Minibinder mutations against glutathione S-transferase StcT

The target was StcT, a glutathione S-transferase from Emericella nidulans.

Target sequence: MPFGTLYTRPFNPRSLAILAIAKANNLPLKIKTITSFKDATEEYLQLNPLGKIPTFVGADGYVLTESIAIALYDSNTTLLGTTGQEYASIIRWMAFGITEILPALGGWFNPLIGRANFNADNIYQSKDDTLARLKILDNHLCGREYLVGETLSLADLFVLGIVQGAFRFFLDKRWRDEHRNLSTWFERVHALPIVVDVAGPPVLAEYEMPIQPPK

The binder was a helical minibinder of 72 residues.

Starting sequence: EEEEEEELRARARRLMKRLKNAEDDDDDDDDDDDDVTTLLNEMEKLTHKMMKVTTDKDEVYDIQREAFYRYF

Predicted structure:
Amino acid sequence: MPFGTLYTRPFNPRSLAILAIAKANNLPLKIKTITSFKDATEEYLQLNPLGKIPTFVGADGYVLTESIAIALYDSNTTLLGTTGQEYASIIRWMAFGITEILPALGGWFNPLIGRANFNADNIYQSKDDTLARLKILDNHLCGREYLVGETLSLADLFVLGIVQGAFRFFLDKRWRDEHRNLSTWFERVHALPIVVDVAGPPVLAEYEMPIQPPK
Amino acid sequence: EEEEEEELRARARRLMKRLKNAEDDDDDDDDDDDDVTTLLNEMEKLTHKMMKVTTDKDEVYDIQREAFYRYF
Repeated sequence: MPFGTLYTRPFNPRSLAILAIAKANNLPLKIKTITSFKDATEEYLQLNPLGKIPTFVGADGYVLTESIAIALYDSNTTLLGTTGQEYASIIRWMAFGITEILPALGGWFNPLIGRANFNADNIYQSKDDTLARLKILDNHLCGREYLVGETLSLADLFVLGIVQGAFRFFLDKRWRDEHRNLSTWFERVHALPIVVDVAGPPVLAEYEMPIQPPK
Repeated sequence: EEEEEEELRARARRLMKRLKNAEDDDDDDDDDDDDVTTLLNEMEKLTHKMMKVTTDKDEVYDIQREAFYRYF
């Protein structure tokens, strides 16, 4: 029997770390893909009242929502640093990703693919906000191989999932050359076997997706 | 150049069909070649190539939106 079922979709920014850490811990997950609100409305809302992904349902019936909580649960006490300060820092970077980076990136990305209203001024503001937050990561990674401590942690995996869409759709070679600390970190962490096994090799934007209304 | 563009467009149509078929399958089934993650990565690489040679950039953006809308 699997360890549990994860309701998600491919490349969901909140789910990559969950998939990778479960793979690393040999925790078999059954994946159920949610591709439409209509397919998941009534039954799914019993599991996740907000109708959002990811949602975890353990083999024992334990239901857990919120991606940080699920990642912590599936880590099975691994990749959480070795001190209280390292643990707090790991949670801090995961929270920064979820509360600061992802909303800004969403404001840039979602209007361009038809998930939100197109307003050019708002999208440019979201782009600026995203890039400012990525600059904070780039500065932090100066002289560091990982976000926290000297070894891989859940902070790296979780933030990788949060920023992967930016690297895939927006951050072209010029930008990456100007932000080498973050870009080198992204390529290194994304190339880890536990990440490649669940998400494939990294895909890096060759051009920034233009700010244009979707047809 | 026009032959390359049409070949890439034909590949995009085949990939989109494979994506749709993979979406309809039960996820506890089998066939490795139709993994959604792999197909989406292939589609992204293909649309990047298409963007370099296309006479209709809006078509390529529409393909990207259609493939990625439900997955990102």

The site combined nonpolar target residues (Pro10, Phe11, Ile113, Phe169), two arginines (Arg115, Arg168) and a long C-terminal loop carrying Val203, Glu206 and Tyr207. The binder met it mainly with its second and third helices. All structures and outcomes here were computed rather than measured, and real binding may differ.

Mutant 1. Thr37 to Ala, in the binder's second helix, was predicted to preserve affinity. Threonine had touched the target's Phe11 and Ala199, whereas alanine reached only Phe11. The Ala199 contact apparently added little by itself, and Thr37 stayed.

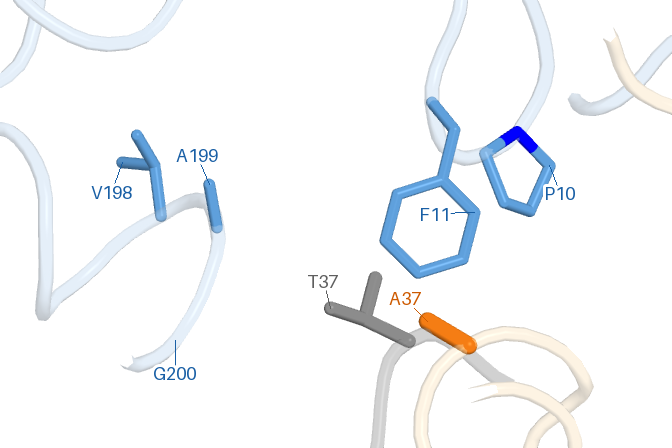
Thr37 to Ala near target Pro10, Phe11 and Ala199, with the old side chain gray, the new one orange and target residues blue. The close-ups each come from a single predicted structure, whose polar contacts are dashed; the text goes by what most predictions agree on, which may be fewer bonds.

Mutant 2. Tyr69 to Lys, in the third helix, was a predicted improvement and was kept. The ring's packing against target Arg115 disappeared, while the backbone hydrogen bond to it survived. Elsewhere, binder Asn41 and Lys45 gained contact with target Val203, and binder Gln64 with Met209. The benefit may have come from this resettling, since the local contacts did not explain it.

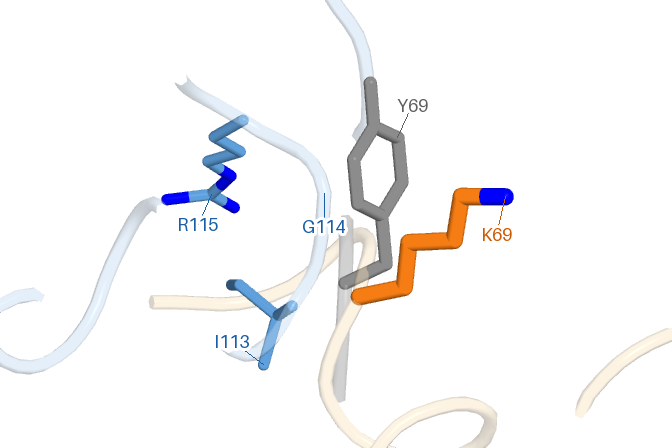
Tyr69 to Lys near target Ile113, Gly114 and Arg115.

Mutant 3. Computationally, the binder carrying Thr37 to Ile bound better than the best design so far, and replaced it. Isoleucine kept the target's Phe11 and Ala199 and also reached Pro10, although binder Glu44 lost its salt bridge to Arg168. As alanine had changed little, the gain probably came from extra hydrocarbon filling this nonpolar patch.

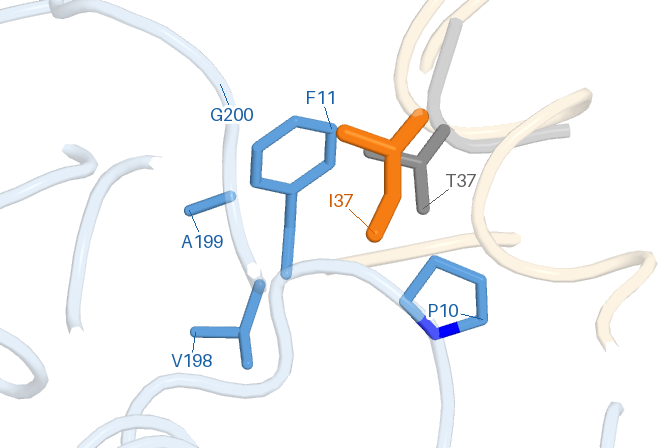
Thr37 to Ile near target Pro10, Phe11 and Ala199.

Mutant 4. With His48 to Gln, in the second helix, the target was expected to be held more weakly. Histidine had rested against target Glu206 and Tyr207. Glutamine kept Glu206 and hydrogen-bonded to the Leu204 backbone, but left Tyr207. The new bond seemingly could not replace ring packing, and His48 stayed.

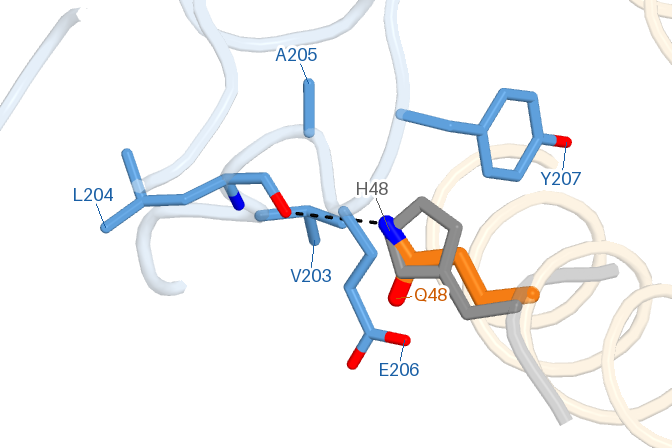
His48 to Gln near target Leu204, Glu206 and Tyr207.

Mutant 5. Glu44 to Thr, placed in the second helix of the best design so far, shifted predicted binding favorably and was adopted. Glutamate, already without its salt bridge, had only packed against target Arg168 and Val203. Threonine kept Val203 and hydrogen-bonded to Arg168, so a short, neutral side chain may have fitted better. Binder Tyr71 and Phe72 also gained backbone hydrogen bonds, to Arg115 and Pro10 respectively.

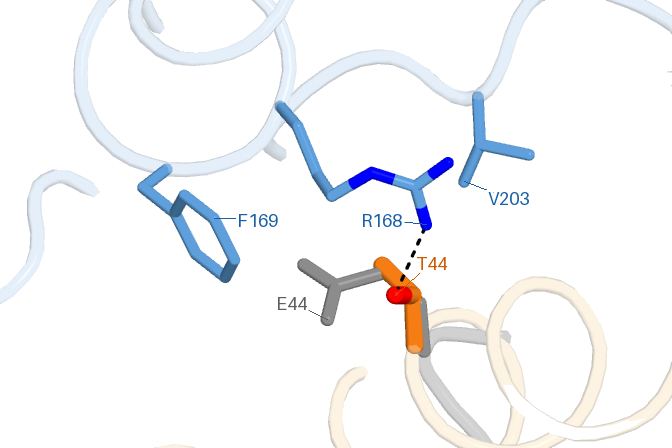
Glu44 to Thr near target Arg168, Phe169 and Val203.

Mutant 6. Adding Asp29 to Tyr, in a binder loop, made no real difference to modelled binding. Aspartate had no lasting contact with the target, and tyrosine only grazed Ile31, probably too lightly to matter. Asp29 was retained.

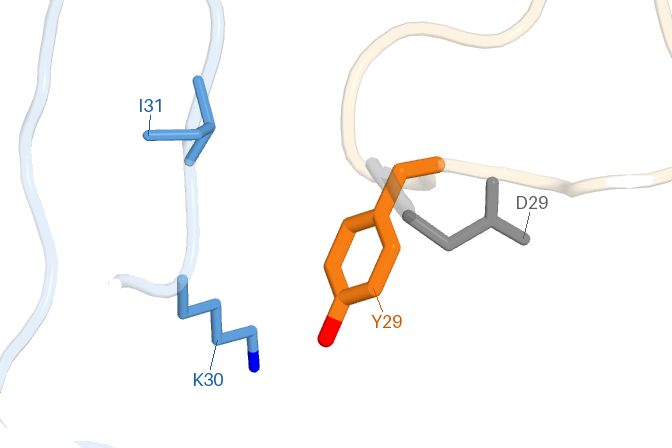
Asp29 to Tyr near target Lys30 and Ile31.

Mutant 7. Asp33 to Tyr with Phe68 to Met was predicted to enhance affinity, and both were carried forward. In the second helix, aspartate had touched target Ile31 and hydrogen-bonded to Thr33; tyrosine gave up that bond but spread across Arg9, Pro10, Leu19 and Ile31. In the third helix, methionine kept target Phe169 and traded Arg168 for Ile113 and Met209. Binder Thr47 also gained a hydrogen bond to Tyr207. Both new side chains covered more nonpolar surface, a plausible benefit, but neither was tested alone.

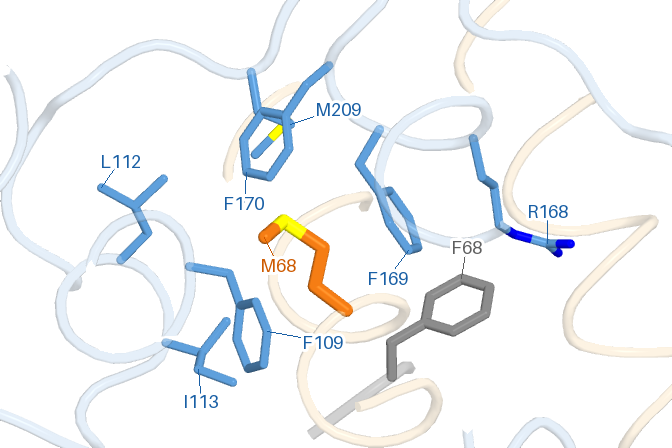
Phe68 to Met near target Ile113, Arg168, Phe169 and Met209.

Mutant 8. Gln64 to Leu, in the third helix, was a predicted impairment and was dropped. Leucine touched target Phe169 and Met209 just as glutamine had. However, binder Thr47 lost both its hydrogen bond and its packing with Tyr207, suggesting that the branched side chain disturbed the neighboring interface.

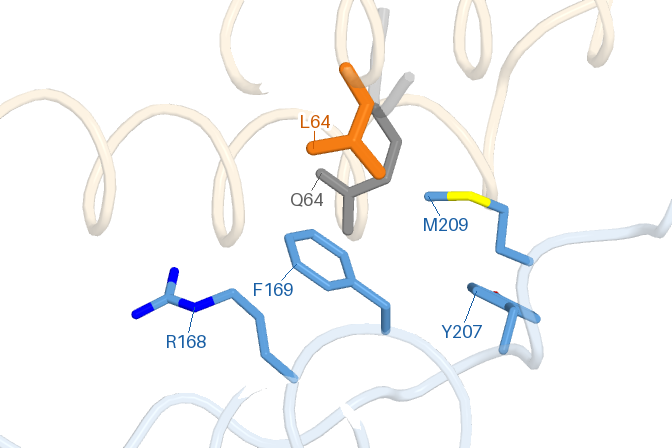
Gln64 to Leu near target Phe169, Tyr207 and Met209.

Mutant 9. Computationally, the binder carrying Leu40 to Val and Tyr71 to Phe bound comparably to the best design so far, and neither was kept. In the second helix, valine still touched target Phe11 but lacked leucine's backbone hydrogen bond to Arg168. At the end of the third helix, phenylalanine lost tyrosine's hydrogen bond to Gln164 while still lying against Phe11, Gln164, Gly165, Arg168 and Phe169. The preserved packing may have been sufficient.

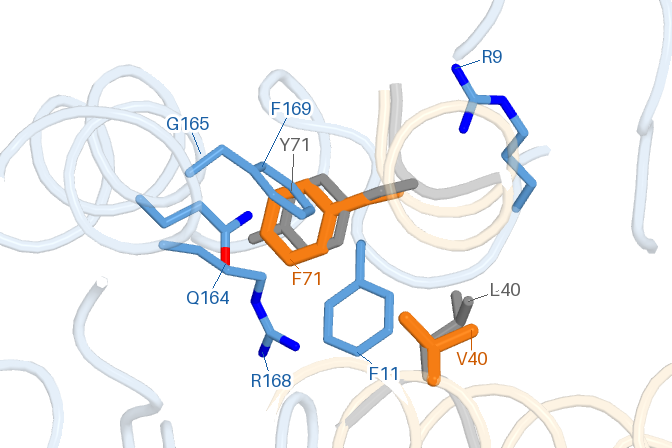
Tyr71 to Phe and Leu40 to Val, with target Phe11, Gln164, Arg168 and Phe169.

Mutant 10. With Tyr71 to Phe alone, the target was expected to be held about as tightly. The ring's packing and the backbone hydrogen bond to target Arg9 persisted without the bond to Gln164. The hydroxyl therefore looked dispensable, though Tyr71 stayed.

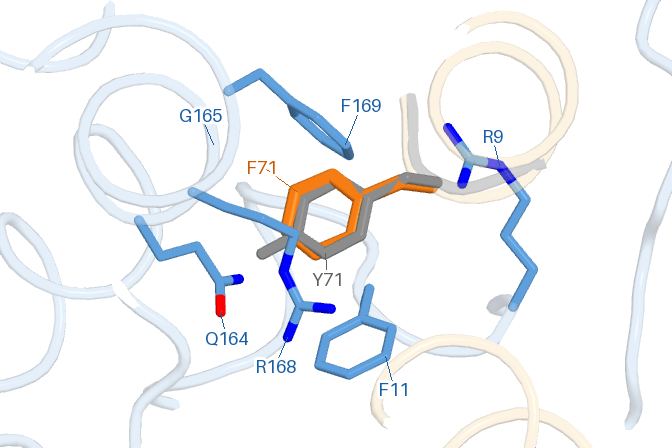
Tyr71 to Phe near target Arg9, Phe11, Gln164 and Phe169.

Mutant 11. Arg70 to Phe, placed in the third helix, shifted predicted binding unfavorably and was discarded. Both residues met the target only through a backbone hydrogen bond to Arg9, so the ring found nothing to pack against. Farther away, binder Asn41 lost its contact with Phe11 and its hydrogen bond to the Ala199 backbone. Any cost was probably indirect.

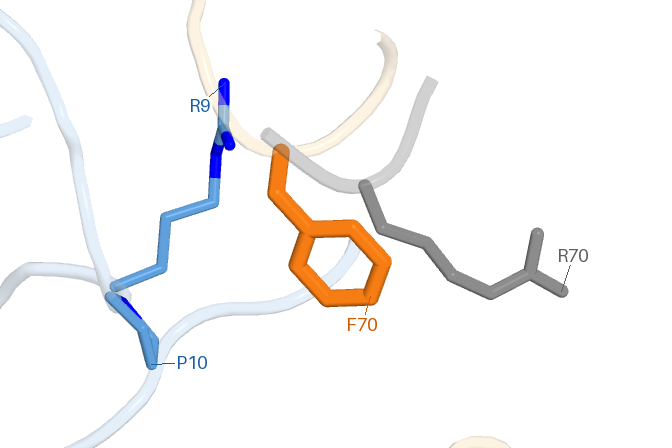
Arg70 to Phe near target Arg9 and Pro10.

Mutant 12. Adding Tyr61 to Arg, in the third helix, weakened modelled binding, and Tyr61 stayed. Tyrosine had lain against target Tyr207, Met209 and Pro210, but arginine kept only Pro210. Binder Thr47 again lost its hold on Tyr207. A flexible, charged side chain seemed a poor substitute for a ring on this largely nonpolar stretch.

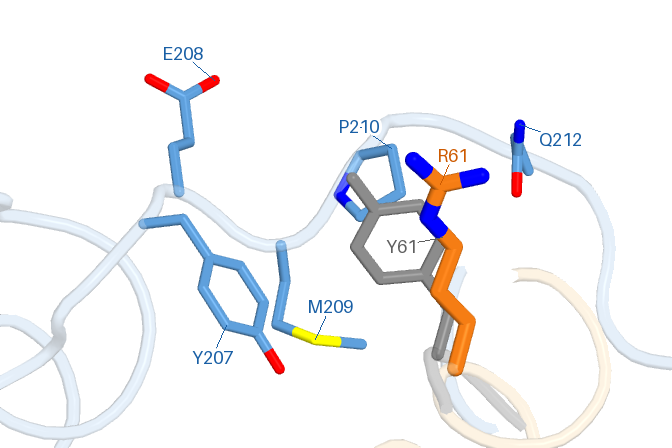
Tyr61 to Arg near target Tyr207, Met209 and Pro210.

Mutant 13. Asp29 to Tyr with Tyr71 to Phe was predicted to preserve affinity, and neither was adopted. The loop tyrosine now leaned on target Lys30, while phenylalanine again kept its packing and lost the Gln164 hydrogen bond. The pair behaved as each mutation had alone.

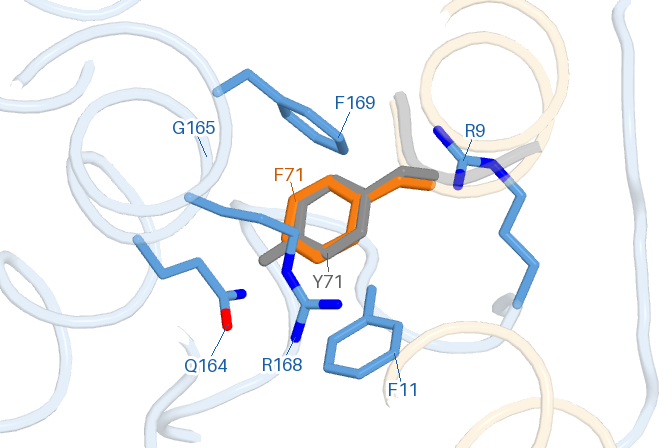
Tyr71 to Phe near target Phe11, Gln164, Gly165 and Phe169.

Mutant 14. Lys52 to Ala, in the second helix, was a predicted tie and was not kept. Lysine had formed a salt bridge with target Glu206, and alanine made no stable contact. Ion pairs exposed to water often contribute little, which may have been the case here.

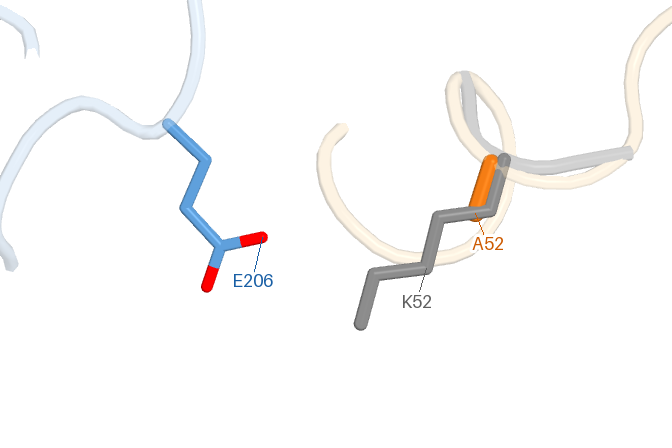
Lys52 to Ala near target Glu206.

Mutant 15. Computationally, the binder carrying Phe72 to Ile, at its C-terminus, matched the best design so far. Phenylalanine had packed against target Phe109, Gly165 and Phe169, with backbone hydrogen bonds to Arg9 and Arg115. Isoleucine touched Phe109 and Arg115, and its backbone bonded to Asn12 instead. The terminus seemed able to settle either way, and Phe72 stayed.

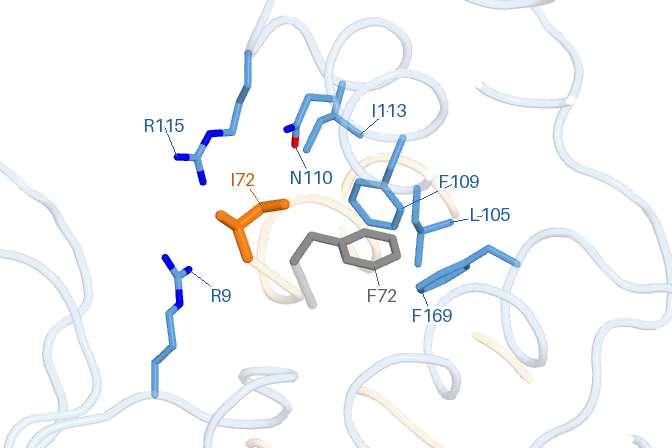
Phe72 to Ile near target Arg9, Phe109, Arg115 and Phe169.

Mutant 16. With Leu40 to Ile, the target was expected to be held about as tightly, so Leu40 remained. Like valine, isoleucine kept target Phe11 and lost the backbone hydrogen bond to Arg168. Aliphatic contact with Phe11 apparently sufficed.

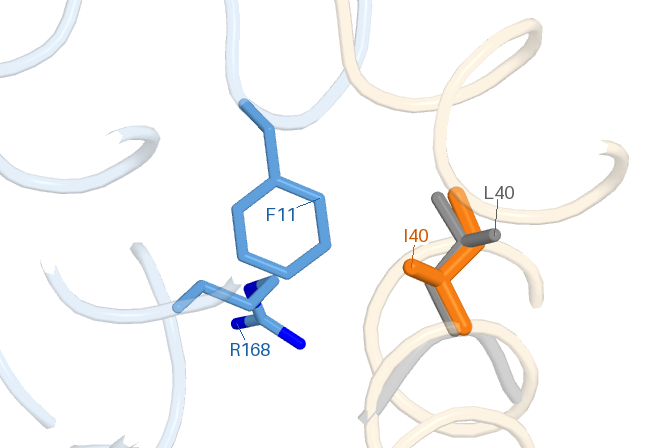
Leu40 to Ile near target Phe11 and Arg168.

The best design overall was mutant 7, which combined Asp33 to Tyr, Thr37 to Ile, Glu44 to Thr, Phe68 to Met and Tyr69 to Lys. It was predicted to bind far better than the starting design, with a confidently modelled interface.

Final sequence: EEEEEEELRARARRLMKRLKNAEDDDDDDDDDYDDVITLLNEMTKLTHKMMKVTTDKDEVYDIQREAMKRYF

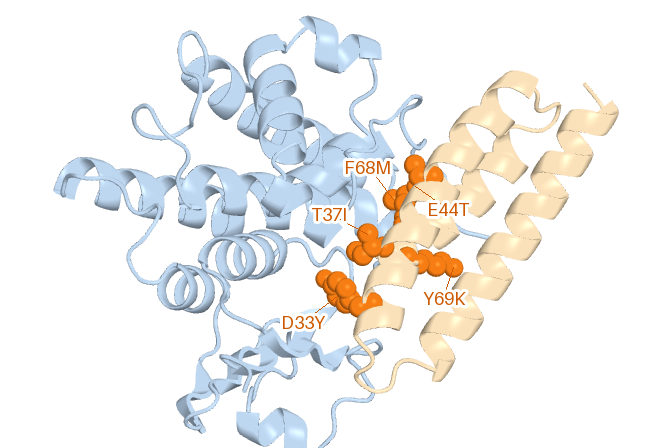
The final complex, with the target pale blue, the binder pale orange and side chains that differ from the start as orange spheres.

Against this target, the predictions favored nonpolar coverage of Pro10 and Phe11, with isoleucine at binder position 37 and leucine or a similar side chain at 40. They favored threonine over glutamate at 44, beside target Arg168, and lysine over tyrosine at 69. Tyr33 and Met68 were favored as a pair, covering the target's Pro10 to Ile31 surface and its Ile113, Phe169 and Met209 patch. Either aromatic ring served at 71, and phenylalanine or isoleucine at 72. Neither a tyrosine at 29 nor the Lys52 salt bridge offered a clear predicted benefit.

The predictions also favored keeping target Tyr207 enclosed by binder Thr47, His48 and Tyr61. The changes to avoid were replacing the rings at 48 or 61 with flexible polar side chains, and introducing leucine at 64 or phenylalanine at 70, where the added hydrophobicity made no new contact of its own.